# Reshaping a nanobody against a CdiI immunity protein

A tyrosine set in a loop between an arginine and a phenylalanine is the most distinctive residue of this site, which also takes in neighboring helices and several acidic side chains. The target is a bacterial CdiI immunity protein domain-containing protein, and the binder is a nanobody.

Target sequence: MTLEPKCEELYSFLSSEFADADFEGKSDEEVVRNTVTPNLIEWHRTIIAEGRAALNSSSFPWRTVGDYANRYFETEEDARIWLTQVLNQLELCVDSISRKNPT

Starting nanobody: QVQLVETGGGLVQPGGSLRLSCTASGFSISIFSMNWVRQAPGKGLEWLSGIAGKRGKTYYADSVKGRFTISRDNAKNTLYLQMNSLQPDDTAVYFCAKDPVRISTSSSREFHVSYWGQGTQVTVSS

The predicted pose of the binder on its target:
């Protein structure tokens, strides 16, 4: 039995926002930029936290990440690079919007 | 273990219709994105249609939009392609695939063999 990281909000985000990207001709940057809005900031922070925890897990679920995002990764390393870049971009967008829309 | 089995192909006259089925095992079709592709004799793979993961939004290549309809039955774990107004140039082997197909990229992605079925032949001739 392998311990799996909690990824419910991450998977929801991937399947709702990334799964369509290739069908619609969107880059990963476009997906992230268009997703973050002021009213969803805390949800996006949860997504980032789940993604970072999964990357730090001894059992990173890289194939499942690819399946939810509708993306194929040849190796775990490729999936790690991809997800790290997505989370970094998401965090930058969240930080930017949070500074412009303080509560 | 992921397995996909296509059925429903056959011989049909121009203007006719066929409904293809793809029964999946080893994963839930209701969660993951699925695609239909085809390969005509002597030609490469052509992406036809996809249905996005949980959202279930459907997408079509321009060559089949309006004539083909992708759908799924989650209780039967089965993907469908309804093909109407068939013409001779629709003659091909049709495959369902679990792996993503990059519609917008020029060169980067091929189907992973273990995630698509054996195919079903569709022949349209008078």
């Amino acid at each position: 039995m392998t311990l799996e990281p909690k990824c419910e909000e991450l998977y929801s985000f991937l399947s709702s926002e990334f799964a369509d990207a290739d069908f619609e001709g969107k880059s990963d940057e476009e997906v992230v930029r268009n997703t973050v809005t002021p009213n969803l900031i805390e949800w996006h922070r949860t997504i980032i936290a789940e993604g970072r925890a999964a990357l730090n897990s001894s059992s990173f679920p890289w194939r499942t990440v690819g399946d939810y995002a509708n993306r194929y990764f040849e190796t775990e390393e490729d999936a790690r690079i991809w997800l790290t870049q997505v989370l970094n971009q998401l965090e930058l967008c969240v930080d930017s919007i949070s500074r412009k829309n303080p509560t | 273990q992921v397995q996909l089995v296509e059925t429903g192909g056959g011989l049909v006259q121009p203007g006719g219709s066929l409904r293809l089925s793809c029964t999946a095992s080893g994963f839930s079709i209701s969660i993951f994105s699925m695609n239909w592709v085809r390969q005509a004799p002597g030609k490469g793979l052509e992406w036809l249609s996809g249905i996005a993961g949980k959202r279930g939004k459907t997408y079509y290549a321009d060559s089949v939009k309006g004539r083909f309809t992708i759908s799924r039955d989650n209780a039967k774990n089965t993907l469908y392609l309804q093909m109407n107004s068939l013409q001779p140039d629709d003659t091909a082997v049709y495959f369902c695939a679990k792996d993503p197909v990059r519609i917008s990229t020029s060169s980067s992605r091929e189907f992973h063999v273990s995630y698509w079925g054996q195919g079903t032949q569709v022949t349209v001739s008078s």

The structures are computed, and every verdict rests on a predicted interface rather than a measured affinity. Residues are numbered sequentially along each chain, without an antibody scheme. Each mutant is made from and compared with the best design so far, the incumbent.

## 1. R102Y

R102Y, in CDR3, ranks worse and is dropped. It trades a positive charge for an aromatic ring, but neither the starting nanobody nor the mutant can be placed reliably on the target, so contacts cannot explain the result.

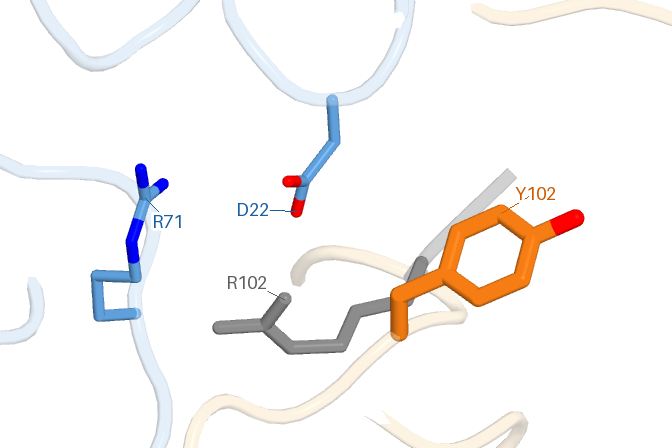
R102Y is shown with the old side chain in gray, the new one in orange, and target Asp22 and Arg71 in blue. Throughout, dashed lines are the polar contacts of just the one model drawn; a bond that most other predictions lack is treated as absent in the text.

## 2. I31F/R109L

I31F/R109L is expected to hurt, so the starting design stays. The pair enlarges a hydrophobic side chain in CDR1 and removes a charge from CDR3. There is still no trustworthy pose, and the two effects cannot be separated.

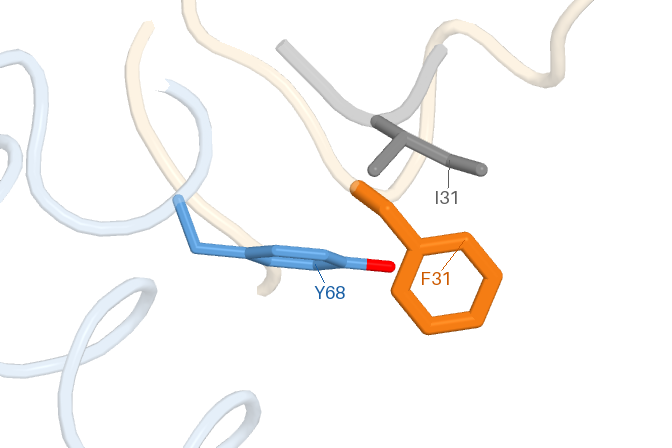
I31F appears with target Tyr68.

## 3. S33T/K54R/P100D

Computed binding goes up with S33T/K54R/P100D, which becomes the incumbent. A credible pose now emerges. In CDR1, Thr33 rests against target Phe23 and Asn70. In CDR2, Arg54 lies along target Ser12 and Ser15, with hydrogen bonds to the latter that include a backbone pairing. In CDR3, Asp100 meets target Tyr72 and makes a backbone hydrogen bond with Asn70, despite sitting near the target's acidic Asp67. The credit belongs to the mutations as a set.

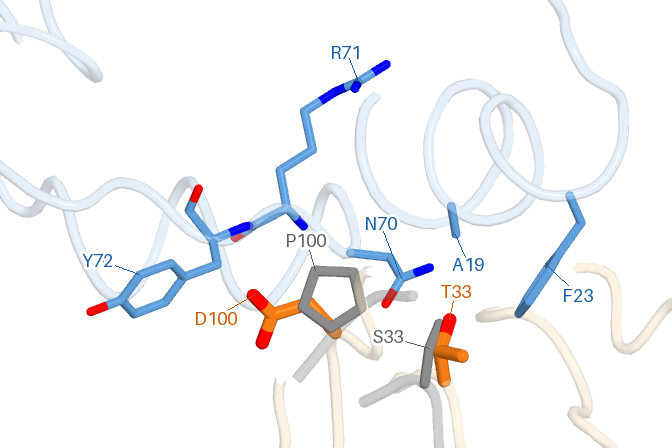
P100D and S33T are drawn with target Ala19, Phe23, Asn70, Arg71 and Tyr72.

## 4. A52V/G53P

A52V/G53P, in CDR2, ranks far worse and is discarded. The incumbent's Ala52 sits against target Asp20 and Phe23, while its Gly53 grazes Ser15 and Ala19. The mutant no longer docks convincingly. Added bulk or proline's restricted backbone may spoil a close approach to the target helix.

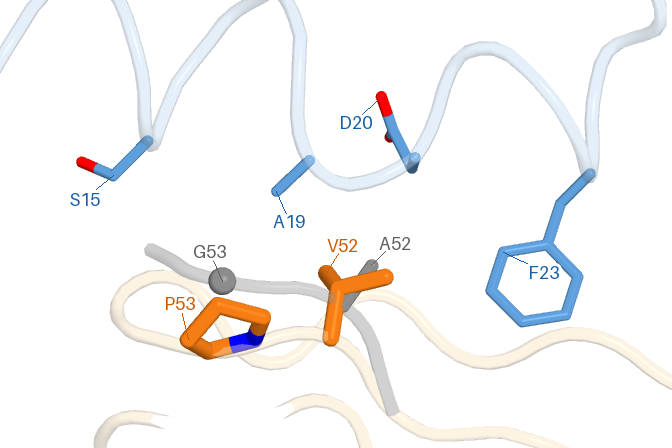
A52V and G53P are shown with target Ser15, Ala19, Asp20 and Phe23.

## 5. D99L

The CDR3 mutation D99L is computed to be strongly favorable and is carried forward. Binder Asp99 presses against target Asp67, putting two negative charges together, whereas Leu99 only brushes target Asn70. Since leucine contacts so little, relief of repulsion is the likely benefit.

Other contacts shift too. Binder Thr33 gains a hydrogen bond to the backbone of target Ala19, which binder Ala52 now also touches. Binder Lys98 exchanges its salt bridge with Asp67 for a hydrogen bond to that residue's backbone, and binder Asp100 loses its backbone bond with Asn70.

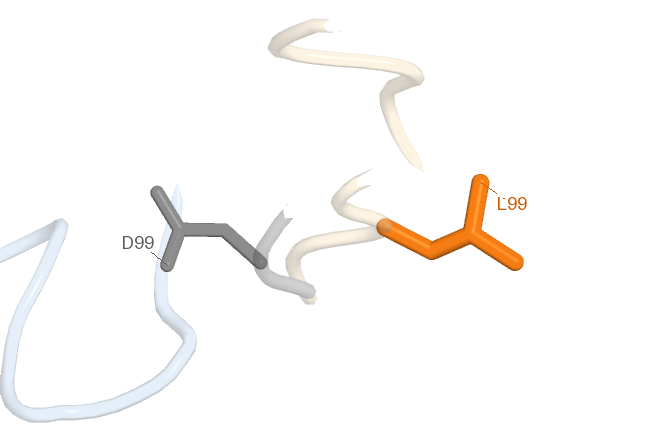
D99L is shown with the old binder laid onto the new pose and no target residue close enough to draw.

## 6. I31V/F32L

I31V/F32L ranks better and takes over as incumbent. Both CDR1 side chains shrink yet keep their partners: target Tyr68 for Val31, and target Asp67 and Tyr68 for Leu32. Binder Lys98 adds a hydrogen bond to target Asn70, while binder Ala52 loses its packing against Ala19. Smaller residues may let the loop settle more comfortably, though neither is tested alone.

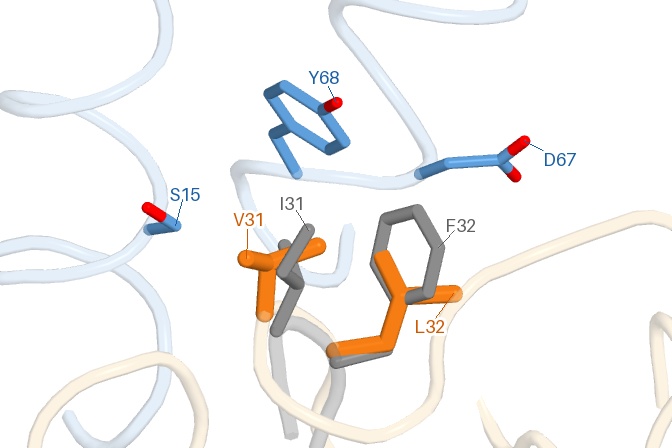
F32L and I31V appear with target Ser15, Asp67 and Tyr68.

## 7. T105Y

T105Y leaves computed binding about level and is not kept. Thr105, in CDR3, skims target Asp78. Tyrosine extends to target Ile81, Trp82 and Gln85 as well, but every contact is glancing and probably buries too little surface to matter.

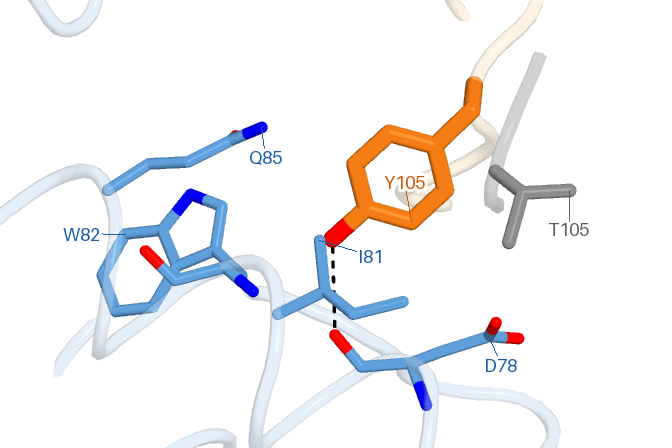
T105Y is drawn with target Asp78, Ile81, Trp82 and Gln85.

## 8. V101I

V101I ranks about the same, so the incumbent stands. Either CDR3 residue leans on target Asp22 and pairs its backbone with those of target Asn70 and Tyr72. Isoleucine also reaches target Arg71, to no evident advantage, suggesting that this position works mainly through its backbone.

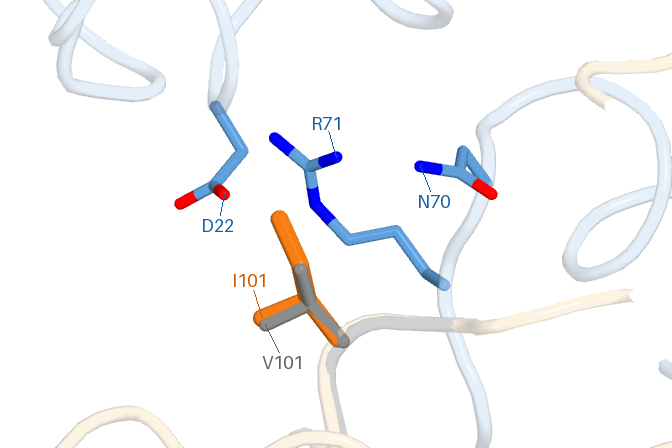
V101I is shown with target Asp22, Asn70 and Arg71.

## 9. G53V

Computed binding goes down sharply with G53V, and glycine stays. Where Gly53 lightly touches target Ser15 and Ala19, valine presses on Ser15, and neighboring binder Arg54 loses its backbone pairing with that serine. Binder Thr33 also loses its hydrogen bond to Ala19. Replacement contacts, including a bond from Thr33 to target Asn70, do not compensate. Taken with A52V/G53P, this suggests that CDR2 needs glycine's small size or backbone freedom here.

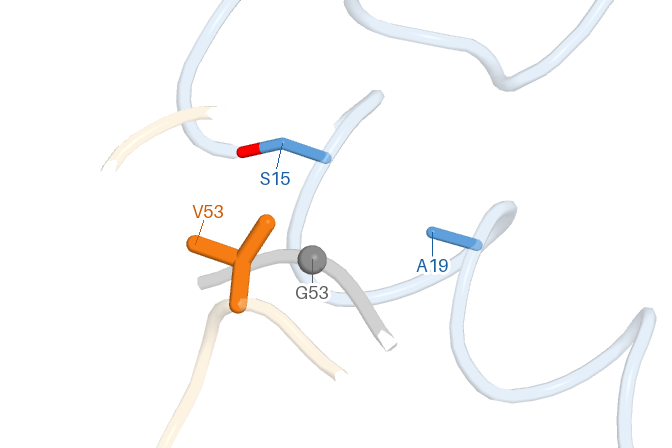
G53V appears with target Ser15 and Ala19.

## 10. D100S/T105G/H112F

The CDR3 combination D100S/T105G/H112F is computed to be unfavorable and is set aside. Ser100 removes a negative charge near target Asp67 but no longer packs against target Asn70, and binder Lys98 loses its bond to the Asp67 backbone. Binder Gly105 gives up a marginal contact, while Phe112 meets target Tyr72 as the histidine does. The losses around binder positions 98 and 100 may outweigh any electrostatic relief, but no mutation is isolated.

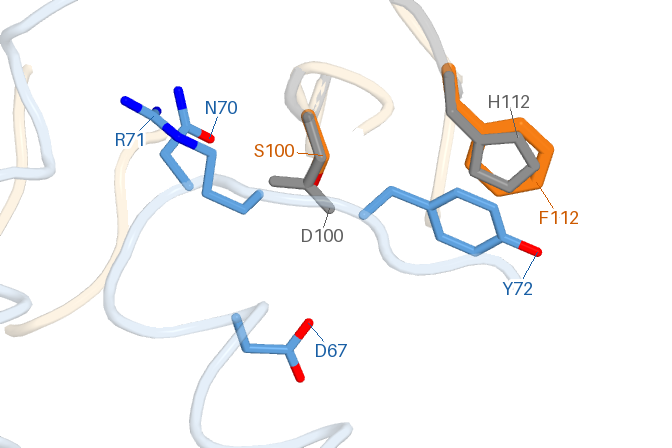
D100S and H112F are drawn with target Asp67, Asn70, Arg71 and Tyr72.

## 11. I103H/F111R

I103H/F111R, also in CDR3, is computed to be roughly neutral and is not adopted. His103 preserves the backbone pairing with target Tyr72 and the packing against Phe73 and Trp82, but lacks isoleucine's contact with Arg71. Arg111 turns a faint touch on target Asp22 into a salt bridge, while binder Lys98 loses its bond to Asn70. The gain and losses may cancel.

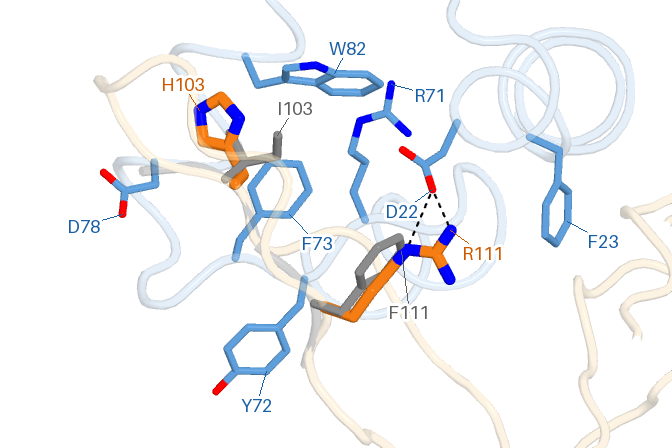
I103H and F111R are shown with target residues including Asp22, Arg71, Tyr72, Phe73 and Trp82.

## 12. D100S/V101I/R109A

D100S/V101I/R109A is expected to hurt, leaving the incumbent in place. Binder Ser100 again lacks the packing against target Asn70. Trimming binder Arg109 removes a salt bridge with target Asp22, along with a potential repulsion from target Arg71. Binder Ile101 adds the same Arg71 contact that makes little difference alone, so suspicion falls on the other two mutations.

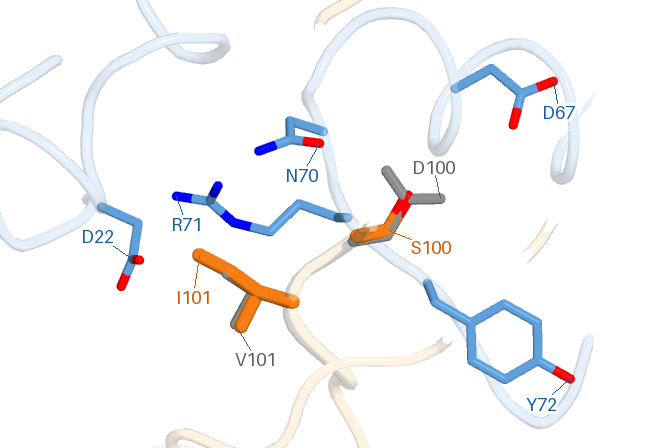
V101I and D100S appear with target Asp22, Asp67, Asn70, Arg71 and Tyr72.

## 13. V101Q

With V101Q, computed binding hardly moves, and valine is retained. Glutamine keeps the contact with target Asp22 and the backbone pairing with Asn70 and Tyr72, adding packing and a hydrogen bond to target Arg71. That polar and hydrophobic side chains fare alike strengthens the case for a backbone role.

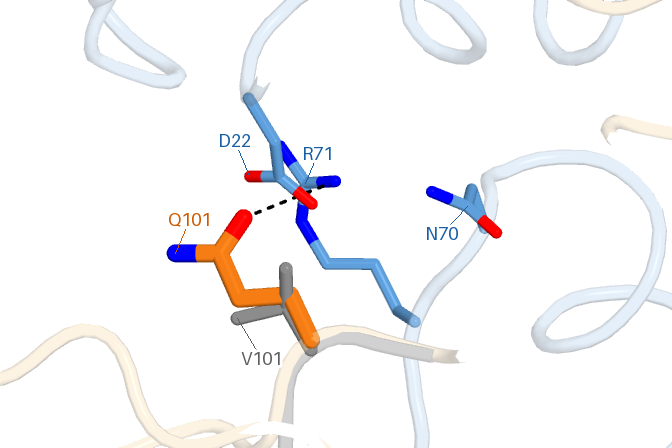
V101Q is drawn with target Asp22, Asn70 and Arg71.

## 14. Y59L/L99Q

Y59L/L99Q ranks worse and is dropped. In CDR2, Tyr59 lies against target Asp20, Phe23 and Glu24 and hydrogen-bonds to both acids; leucine retains only Phe23. Binder Trp47 comes away from Phe23 and Thr33 loses its Ala19 bond, although binder Arg55 and Lys57 gain contacts. Binder Gln99, like leucine, merely grazes target Asn70. The missing tyrosine is the likelier cause, though the pair cannot prove it.

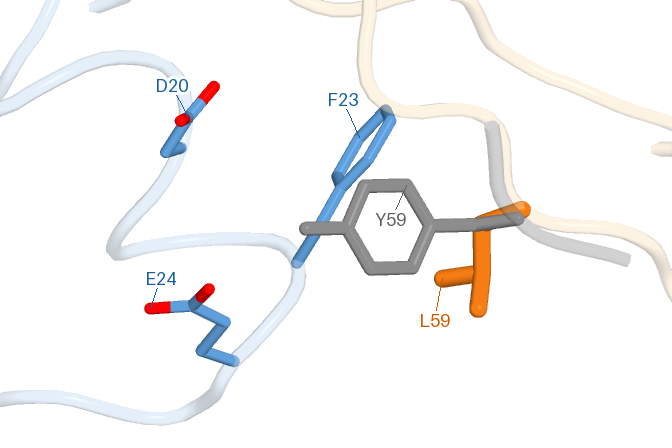
Y59L is shown with target Asp20, Phe23 and Glu24.

## 15. T33S/D100I

T33S/D100I is computed to be strongly unfavorable and is discarded. Binder Ser33 still bonds to target Ala19 but, lacking threonine's methyl group, loses the packing against Phe23 and Asn70. Binder Ile100 keeps aspartate's packing partners, yet farther along CDR3, Ile103 loses its backbone pairing with target Tyr72 and its contact with Phe73. The bridge from binder Arg109 to target Asp22 also breaks. Either mutation, or both, could be unseating the loops.

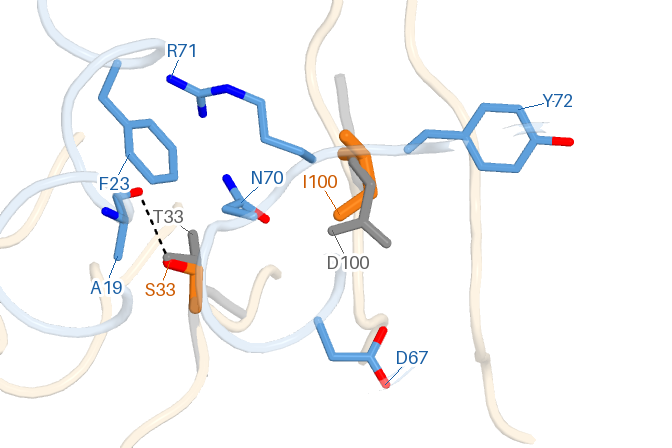
D100I and T33S appear with target Ala19, Phe23, Asp67, Asn70, Arg71 and Tyr72.

## 16. R54K/Y59R

Computed binding goes down with R54K/Y59R, so neither CDR2 mutation is kept. Lys54 maintains the backbone pairing with target Ser15 and swaps arginine's other bond there for one to Ser12. Arg59 touches only target Phe23, losing the bonds to Asp20 and Glu24 despite its complementary charge. Binder Trp47 again leaves Phe23, while binder Tyr115 gains a bond to target Asp67. The resemblance to the Y59L mutant suggests that tyrosine's ring and hydroxyl matter, though R54K may contribute.

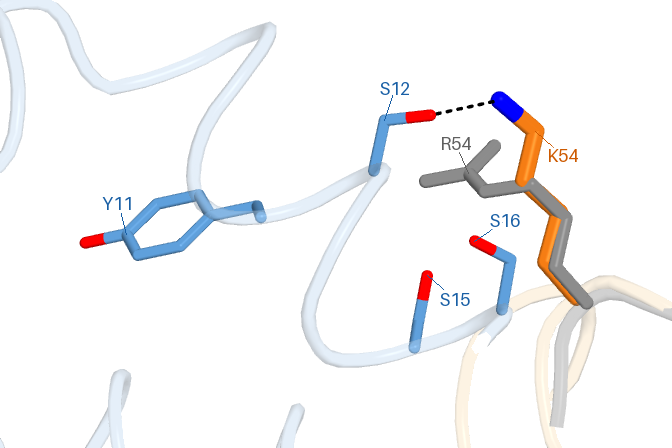
R54K is drawn with target Tyr11, Ser12, Ser15 and Ser16.

## 17. S104D

S104D is expected neither to help nor to hurt, and the incumbent holds. Ser104, in CDR3, has no consistent partner, and aspartate only just reaches target Asp78. The position seems too peripheral for those like charges to cost much.

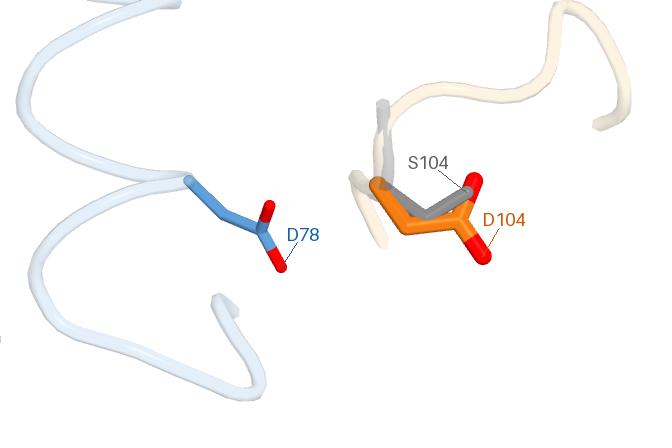
S104D is shown with target Asp78.

## The resulting design

The best design overall is mutant 6, which carries I31V/F32L/S33T/K54R/D99L/P100D. It ranks far better than the start, and its interface is predicted with moderate confidence.

Final nanobody: QVQLVETGGGLVQPGGSLRLSCTASGFSISVLTMNWVRQAPGKGLEWLSGIAGRRGKTYYADSVKGRFTISRDNAKNTLYLQMNSLQPDDTAVYFCAKLDVRISTSSSREFHVSYWGQGTQVTVSS

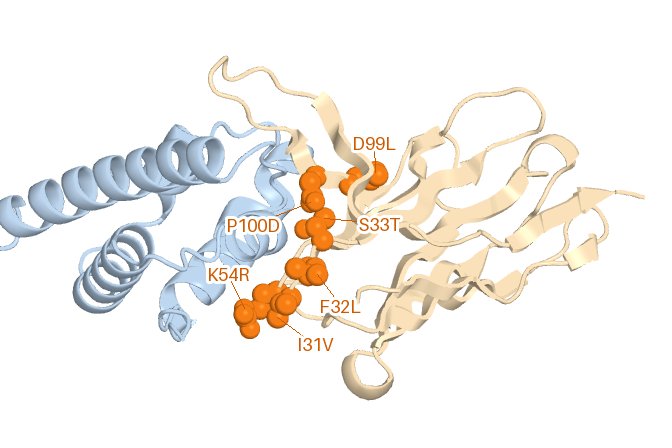
The final complex shows the target in pale blue and the binder in pale orange, with side chains that differ from the start as orange spheres.

## What this target wants from a binder

The predictions favor a CDR3 whose backbone, at positions 101 and 103, pairs with the target loop around Tyr72. Position 101 accepts valine, isoleucine or glutamine. Binder Ile103 covers target Phe73 and Trp82, while binder Arg102 and Arg109 form salt bridges with target Glu74 and Asp22, respectively. Near target Asp67, leucine is strongly preferred to aspartate at binder position 99. That lesson does not extend to binder Asp100: every mutant replacing it ranks worse, although each carries other mutations too.

In CDR1, the predictions favor modest aliphatic residues at 31 and 32 against target Tyr68, and a threonine at 33 that can both pack and hydrogen-bond. Binder Thr33, Ala52, Tyr59 and framework Trp47 gather around target Phe23, with the tyrosine also bonding to Asp20 and Glu24. Glycine at binder position 53 appears to let Arg54 pair its backbone with target Ser15.

The predictions argue most clearly against bulk at binder position 53 and an acid at 99, and more tentatively against replacing Thr33, Tyr59 or Asp100. Light extra contacts from positions 104 and 105 bring no computed gain.